A minibinder for a Microvirga antibiotic biosynthesis monooxygenase

The target was an antibiotic biosynthesis monooxygenase from Microvirga: MYVVIRKFSNMRSVPEAARRAESGIGQILRQSPGFQSYHVFDCGNGAGGSITLFDSREAALAANEKALAWVRASLADLIQGEPEITAGEVLAAVKP

The starting binder was a helical protein of 63 residues: SRLRELIRELMAADDPMTLRRVLGELFGEPDREAAEEAIRRFIREHPDPELREIAREFLEEFF

Backbone model:
Amino acid sequence: MYVVIRKFSNMRSVPEAARRAESGIGQILRQSPGFQSYHVFDCGNGAGGSITLFDSREAALAANEKALAWVRASLADLIQGEPEITAGEVLAAVKP
Amino acid sequence: SRLRELIRELMAADDPMTLRRVLGELFGEPDREAAEEAIRRFIREHPDPELREIAREFLEEFF
């Protein structure tokens, strides 16, 4: 299982970006092979990001490329610049 | 329906930022064929060539 975290700074509205992401790219990611979860989060002070979790590294990285392309095409009014990317293999997972 | 509302917003879009928002949300619609057809209609019929080109590029990349 593999996680990718995208962090953006200087966002004009994290709540509006989250709303658009849930109804747009999030619906496509949900249907992608190996999809586990997608979360959009608010860090405050114009910072925020998203987390994807997929069954494999290959699936996670493919989803990341699609997500970044979607952000550039769809959120240009809210986000300037590229995210900081953190990615890695999930070694332990605990759920409710 | 949400799809009908998005199509209305699409056809009424008169600036690039609104257009990109609506296109991004149409990408997530379950009825992909209807979303694609709406975008193709916009490209055929919208008076603004800049907005038509934005929609054409989106369609090519994502549909």

The site lay across two helical stretches of the target and an adjoining loop. It offered a nonpolar patch around I28, A69, W70 and A73, along with charged residues such as R19, R20 and D77. The binder met it with its second and fourth helices. All the structures and binding outcomes here were computed, and none was measured. Each round mutated the best design so far, which we'll call the baseline.

Round 1 changed R to A at position 21, F to M at position 27 and R to L at position 32. The binder's R21 had lain against the target's R20, F27 against I28 and W70, and R32 had just grazed I28. The variant was predicted to bind far worse. It could not be placed reliably on the target. Losing the aromatic ring beside W70 may have hurt, though the three effects could not be separated.

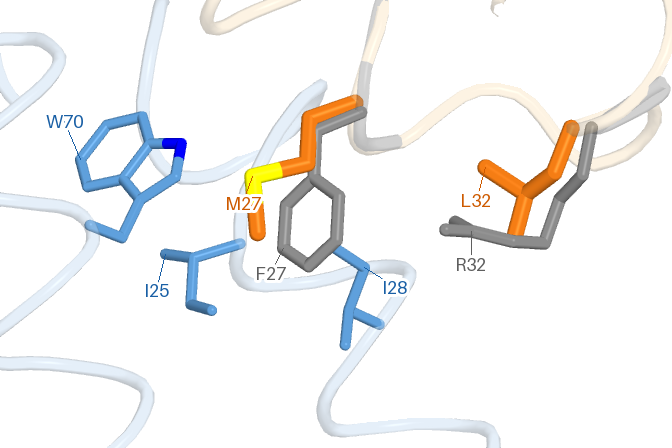
F to M at position 27 and R to L at position 32, with old side chains gray, new ones orange, and target I25, I28 and W70 blue. Only one of the repeated predictions is pictured each time, with dashes for its possible hydrogen bonds; only those that persist from model to model count as bonds in the text.

Round 2 tried E to A at position 25, R to H at position 32 and F to Y at position 62. E25 had formed a salt bridge with target R19 and a hydrogen bond with S23, R32 had brushed I28, and F62 had covered A69, W70 and A73. Predicted binding was much worse, with no dependable arrangement of the complex. Removing the salt bridge or pushing a hydroxyl into a nonpolar patch could each have been costly.

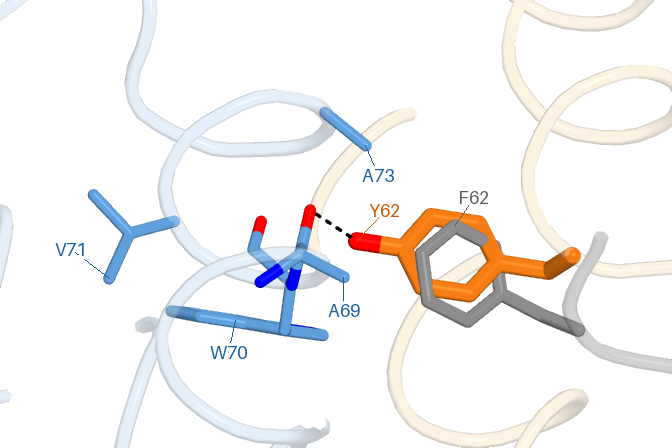
F to Y at position 62, beside target A69, W70, V71 and A73.

Round 3 paired E to A at position 37 with F to L at position 62. E37 had no lasting contact, while F62 sat on the target's A69, W70 and A73. This design was predicted to bind better, and both mutations entered the baseline. The leucine kept A69 and W70 but let go of A73, and binder F27 now reached target I25. A smaller nonpolar side chain may have let its neighbors settle differently, although neither mutation was tested alone.

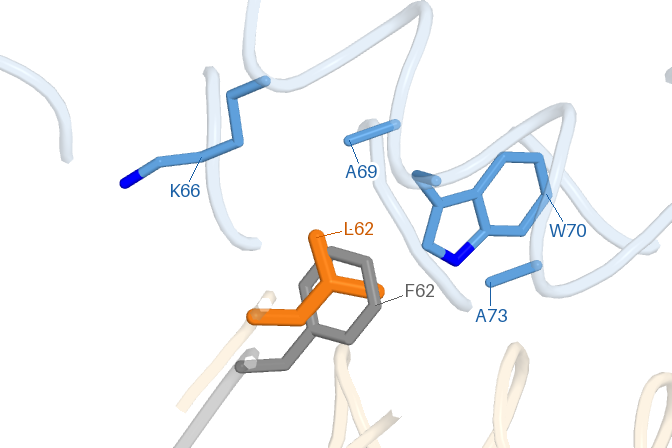
F to L at position 62, beside target K66, A69, W70 and A73.

Round 4 made one mutation, R to G at position 20. This binder arginine had rested on target A73 and S74 and hydrogen-bonded to the backbone of A73. The prediction was for far worse binding, and no trustworthy complex emerged. In this baseline, apparently, nothing made up for the missing side chain.

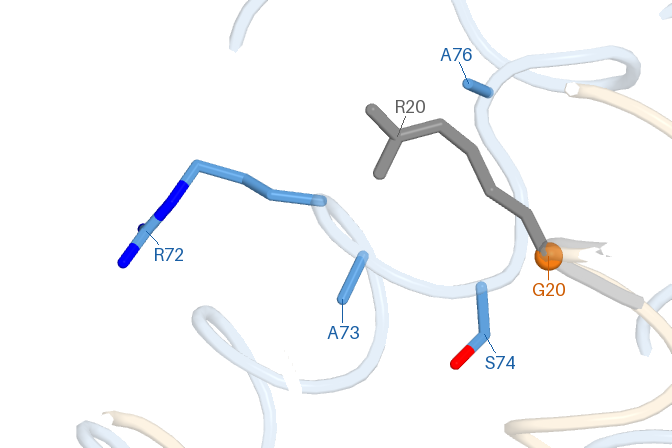
R to G at position 20, overlaid on the earlier pose, near target R72, A73, S74 and A76.

Round 5 combined M to T at position 17, R to G at position 20 and R to E at position 40. M17 had touched target D77, the binder's R20 had held A73 and S74, and R40 had no regular partner. This variant was predicted to bind much worse, and its placement was uncertain. The glycine alone had been enough to do that, so the round said little about its companions.

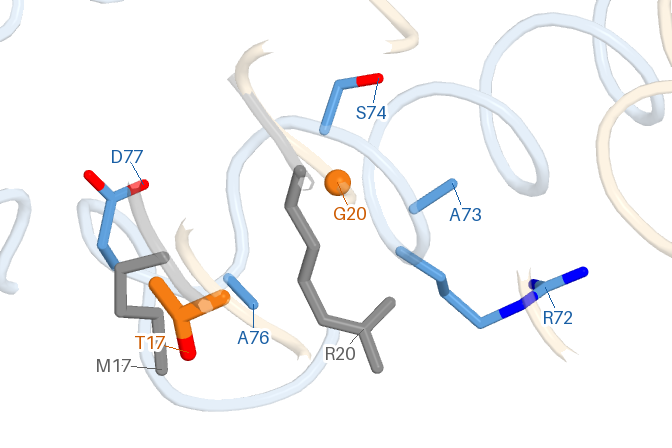
R to G at position 20 and M to T at position 17, near target A73, S74, A76 and D77.

Round 6 changed R to G at position 20, I to A at position 54 and L back to F at position 62. The arginine had engaged target A73 and S74, I54 had no steady contact, and L62 lay on A69 and W70. The combination was predicted to bind better and became the baseline, with A37 retained.

The binder shifted on the target. G20 hydrogen-bonded through its backbone to target S74, and F62 spread across I28, K66, A69, W70 and A73. Binder R21 reached target D77, while E25 settled against target R20 and drew near the like-charged E16. In exchange, binder G24 lost its backbone hydrogen bond to W70, and F27 left I25. Glycine plausibly suited this new fit, but it seemed to need one or both of the accompanying mutations.

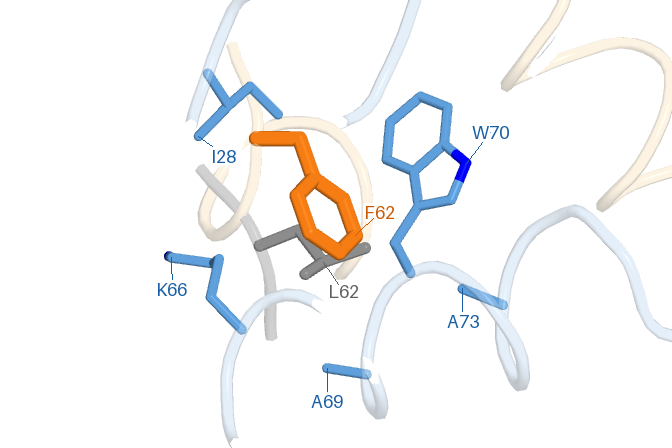
L to F at position 62, among target I28, K66, A69, W70 and A73.

In round 7, the mutations were M to F at position 17 and E to D at position 25. M17 had leaned on the target's loop at A76 and D77, and E25 had bridged to R19 while lying against R20. Modelled binding came out far worse, without a credible placement. The ring may have been awkward at the loop, or aspartate too short for the salt bridge.

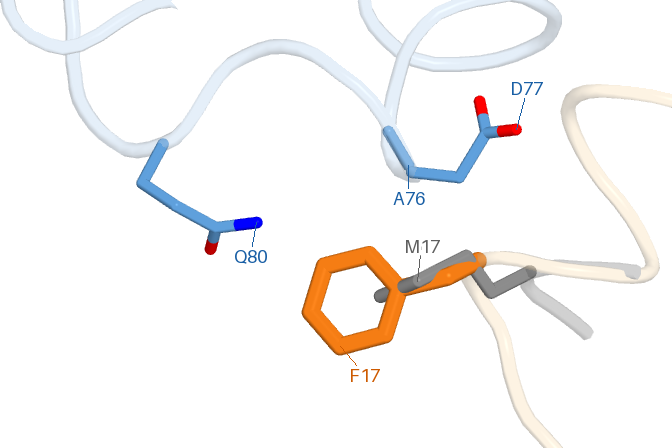
M to F at position 17, near target A76, D77 and Q80.

Round 8 tested R to H at position 21 by itself. The arginine had touched target D77 and, despite their shared charge, target R20. The design was predicted to bind far worse. Histidine stayed against R20 but lost D77, and binder E25 slipped off R20. Arginine's reach toward the acidic residue probably outweighed the nearby repulsion.

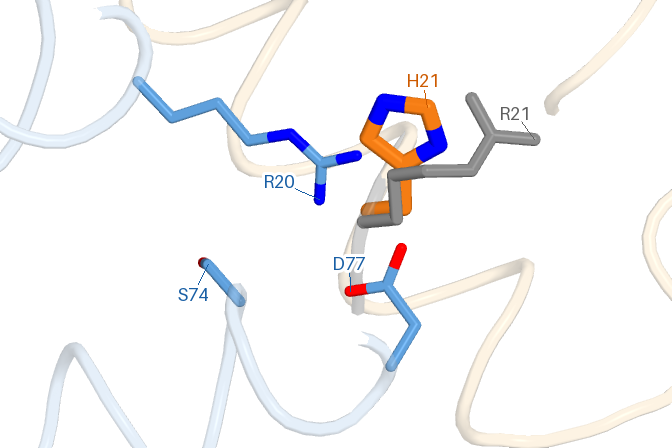
R to H at position 21, near target R20, S74 and D77.

Round 9 brought G to S at position 20, F to L at position 58 and E to R at position 61. G20 had bonded to target S74, F58 had lain on W70 and A73, and E61 had held K66 through a salt bridge and a backbone hydrogen bond. Much worse binding was predicted, with no reliable structure to inspect. Reversing the charge opposite a lysine was one plausible cause, but all three mutations altered interface residues.

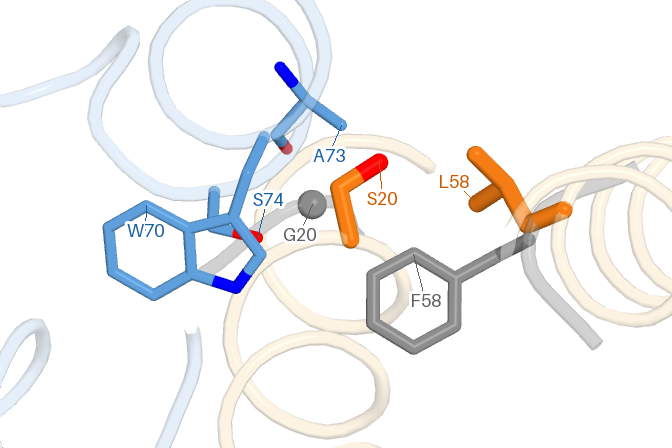
G to S at position 20 and F to L at position 58, near target W70, A73 and S74.

Round 10 changed R to Y at position 21 and F to R at position 27. R21 had contacted the target's R20 and D77, and F27 its G24, I28 and W70. The pair was predicted to bind far worse and left the binder's position unresolved. A charge on that nonpolar patch was probably expensive, and tyrosine offered D77 no positive partner.

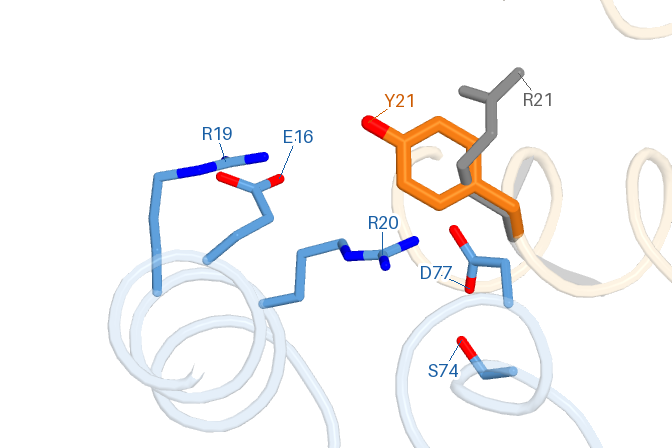
R to Y at position 21, overlaid on the earlier pose, near target E16, R19, R20, S74 and D77.

Round 11 made only F to L at position 27, replacing the ring that lay on target G24, I28 and W70. Predicted binding was far worse. Leucine kept G24 and I28 but missed W70. Elsewhere, binder F62 traded I28 for I25, and R21 lost D77. Being nonpolar was evidently not enough here, and the ring's reach to the tryptophan seemed to matter.

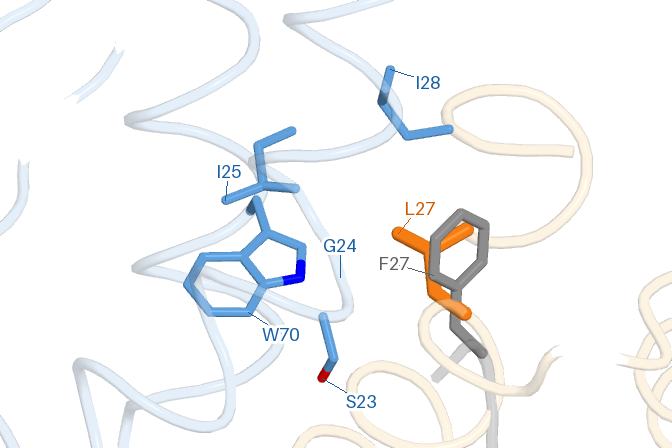
F to L at position 27, beside target S23, G24, I25, I28 and W70.

Round 12 isolated M to T at position 17, where methionine had rested on target A76 and D77. This variant was predicted to bind better, so T17 joined the baseline. Threonine touched the same residues, which left the gain unexplained by contacts. Perhaps a compact, partly polar side chain suited the edge of an acidic loop.

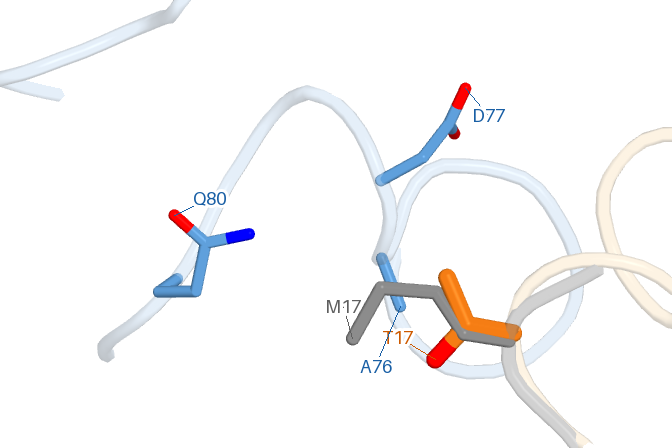
M to T at position 17, near target A76, D77 and Q80.

Round 13 tried T to S at position 17, G to E at position 28 and F to L at position 58. T17 had met target A76 and D77, G28 had skimmed S23, and F58 had covered W70 and A73. The result was predicted to bind much worse, and no convincing complex formed. Two side chains shrank and another appeared close to the target, so either lost packing or crowding could have been responsible.

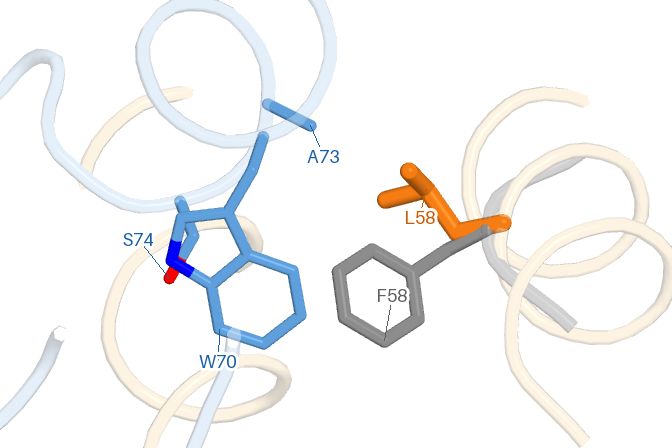
F to L at position 58, overlaid on the earlier pose, beside target W70, A73 and S74.

Round 14 paired R to K at position 21 with F to V at position 27. The arginine had touched target R20 and D77, and the phenylalanine target G24, I28 and W70. This design was predicted to bind worse. Lysine missed D77 and valine missed W70, echoing the earlier single mutations and probably accounting for the decline. Binder T17 also left A76 and E25 left target R20, although binder G24 regained its backbone hydrogen bond to W70, which may have softened the loss.

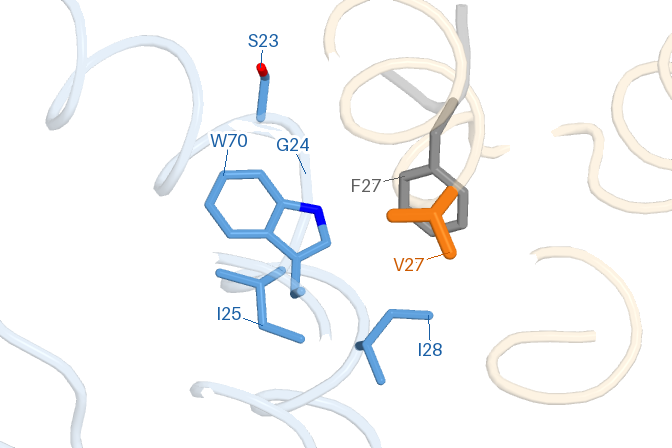
F to V at position 27, beside target S23, G24, I25, I28 and W70.

Round 15 changed P to K at position 16, L to A at position 19 and H to S at position 46. None of these had consistently touched the target. Predicted binding was about the same, and the baseline stayed. The new residues made no lasting contacts either. Binder E61 gained packing against K66 while F58 lost A73, changes that may have offset each other.

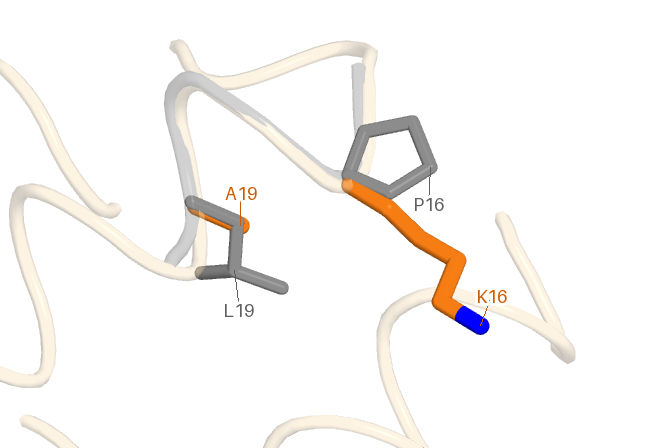
P to K at position 16 and L to A at position 19, with no target residue close enough to draw.

Round 16 changed D to R at position 14, D to S at position 15 and R to Q at position 32. These also lacked steady target contacts in the baseline. The variant was predicted to bind far worse. The replacements found no stable partners, but binder E25 lost its salt bridge to target R19, and binder R2 no longer sat near that arginine. Removing two acidic loop residues may have disturbed the following helix or made the binder less attractive to the target's arginines.

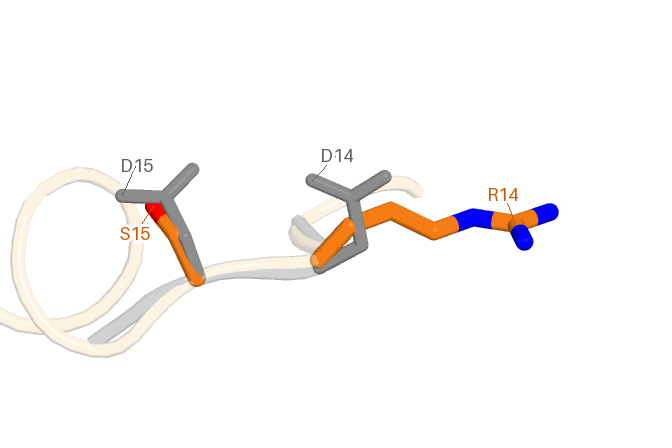
D to R at position 14 and D to S at position 15, with no target residue close enough to draw.

Round 17 combined G to H at position 20, R to D at position 21 and G to N at position 28. G20 had bonded to target S74, R21 had lain on the target's R20 and D77, and G28 had grazed S23. Binding was predicted to be much worse, with no dependable placement. Histidine may have crowded S74, and aspartate may have repelled D77.

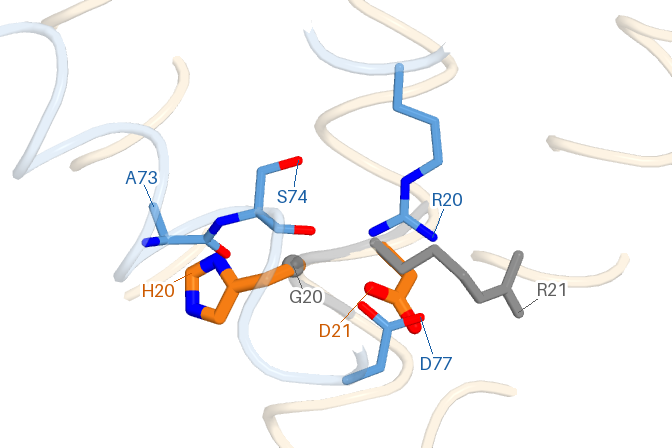
R to D at position 21 and G to H at position 20, overlaid on the earlier pose, near target R20, A73, S74 and D77.

The best design overall came from round 12: SRLRELIRELMAADDPTTLGRVLGELFGEPDREAAEAAIRRFIREHPDPELREAAREFLEEFF

It carried M to T at position 17, R to G at position 20, E to A at position 37 and I to A at position 54. It was predicted to bind far better than the start, and its interface was modelled with confidence.

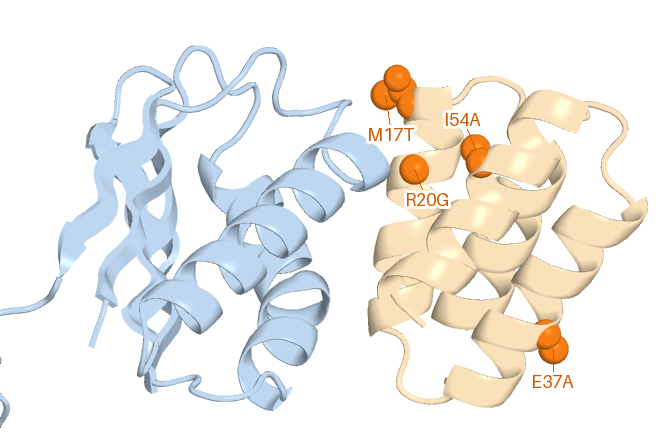
The final complex, with the target pale blue, the binder pale orange, and side chains that differ from the start as orange spheres.

So what did this target want? The predictions favored aromatic side chains around its W70, supplied by binder F27, F58 and F62. The evidence was clearest at position 27. Position 58 was never changed alone, and position 62 accepted leucine in an earlier baseline. They also favored long charged side chains, with binder R21 reaching target D77 and, on less direct evidence, E25 pairing with R19 and E61 with K66. Near the target's loop they preferred threonine at position 17, and glycine at position 20 in the company of A54 and F62.

The predictions went against designs that shrank or charged position 27, replaced R21, or disrupted the glutamate salt bridges, even indirectly from outside the interface. Keeping a side chain's general character was no guarantee of good predicted binding when it no longer reached its partner on the target.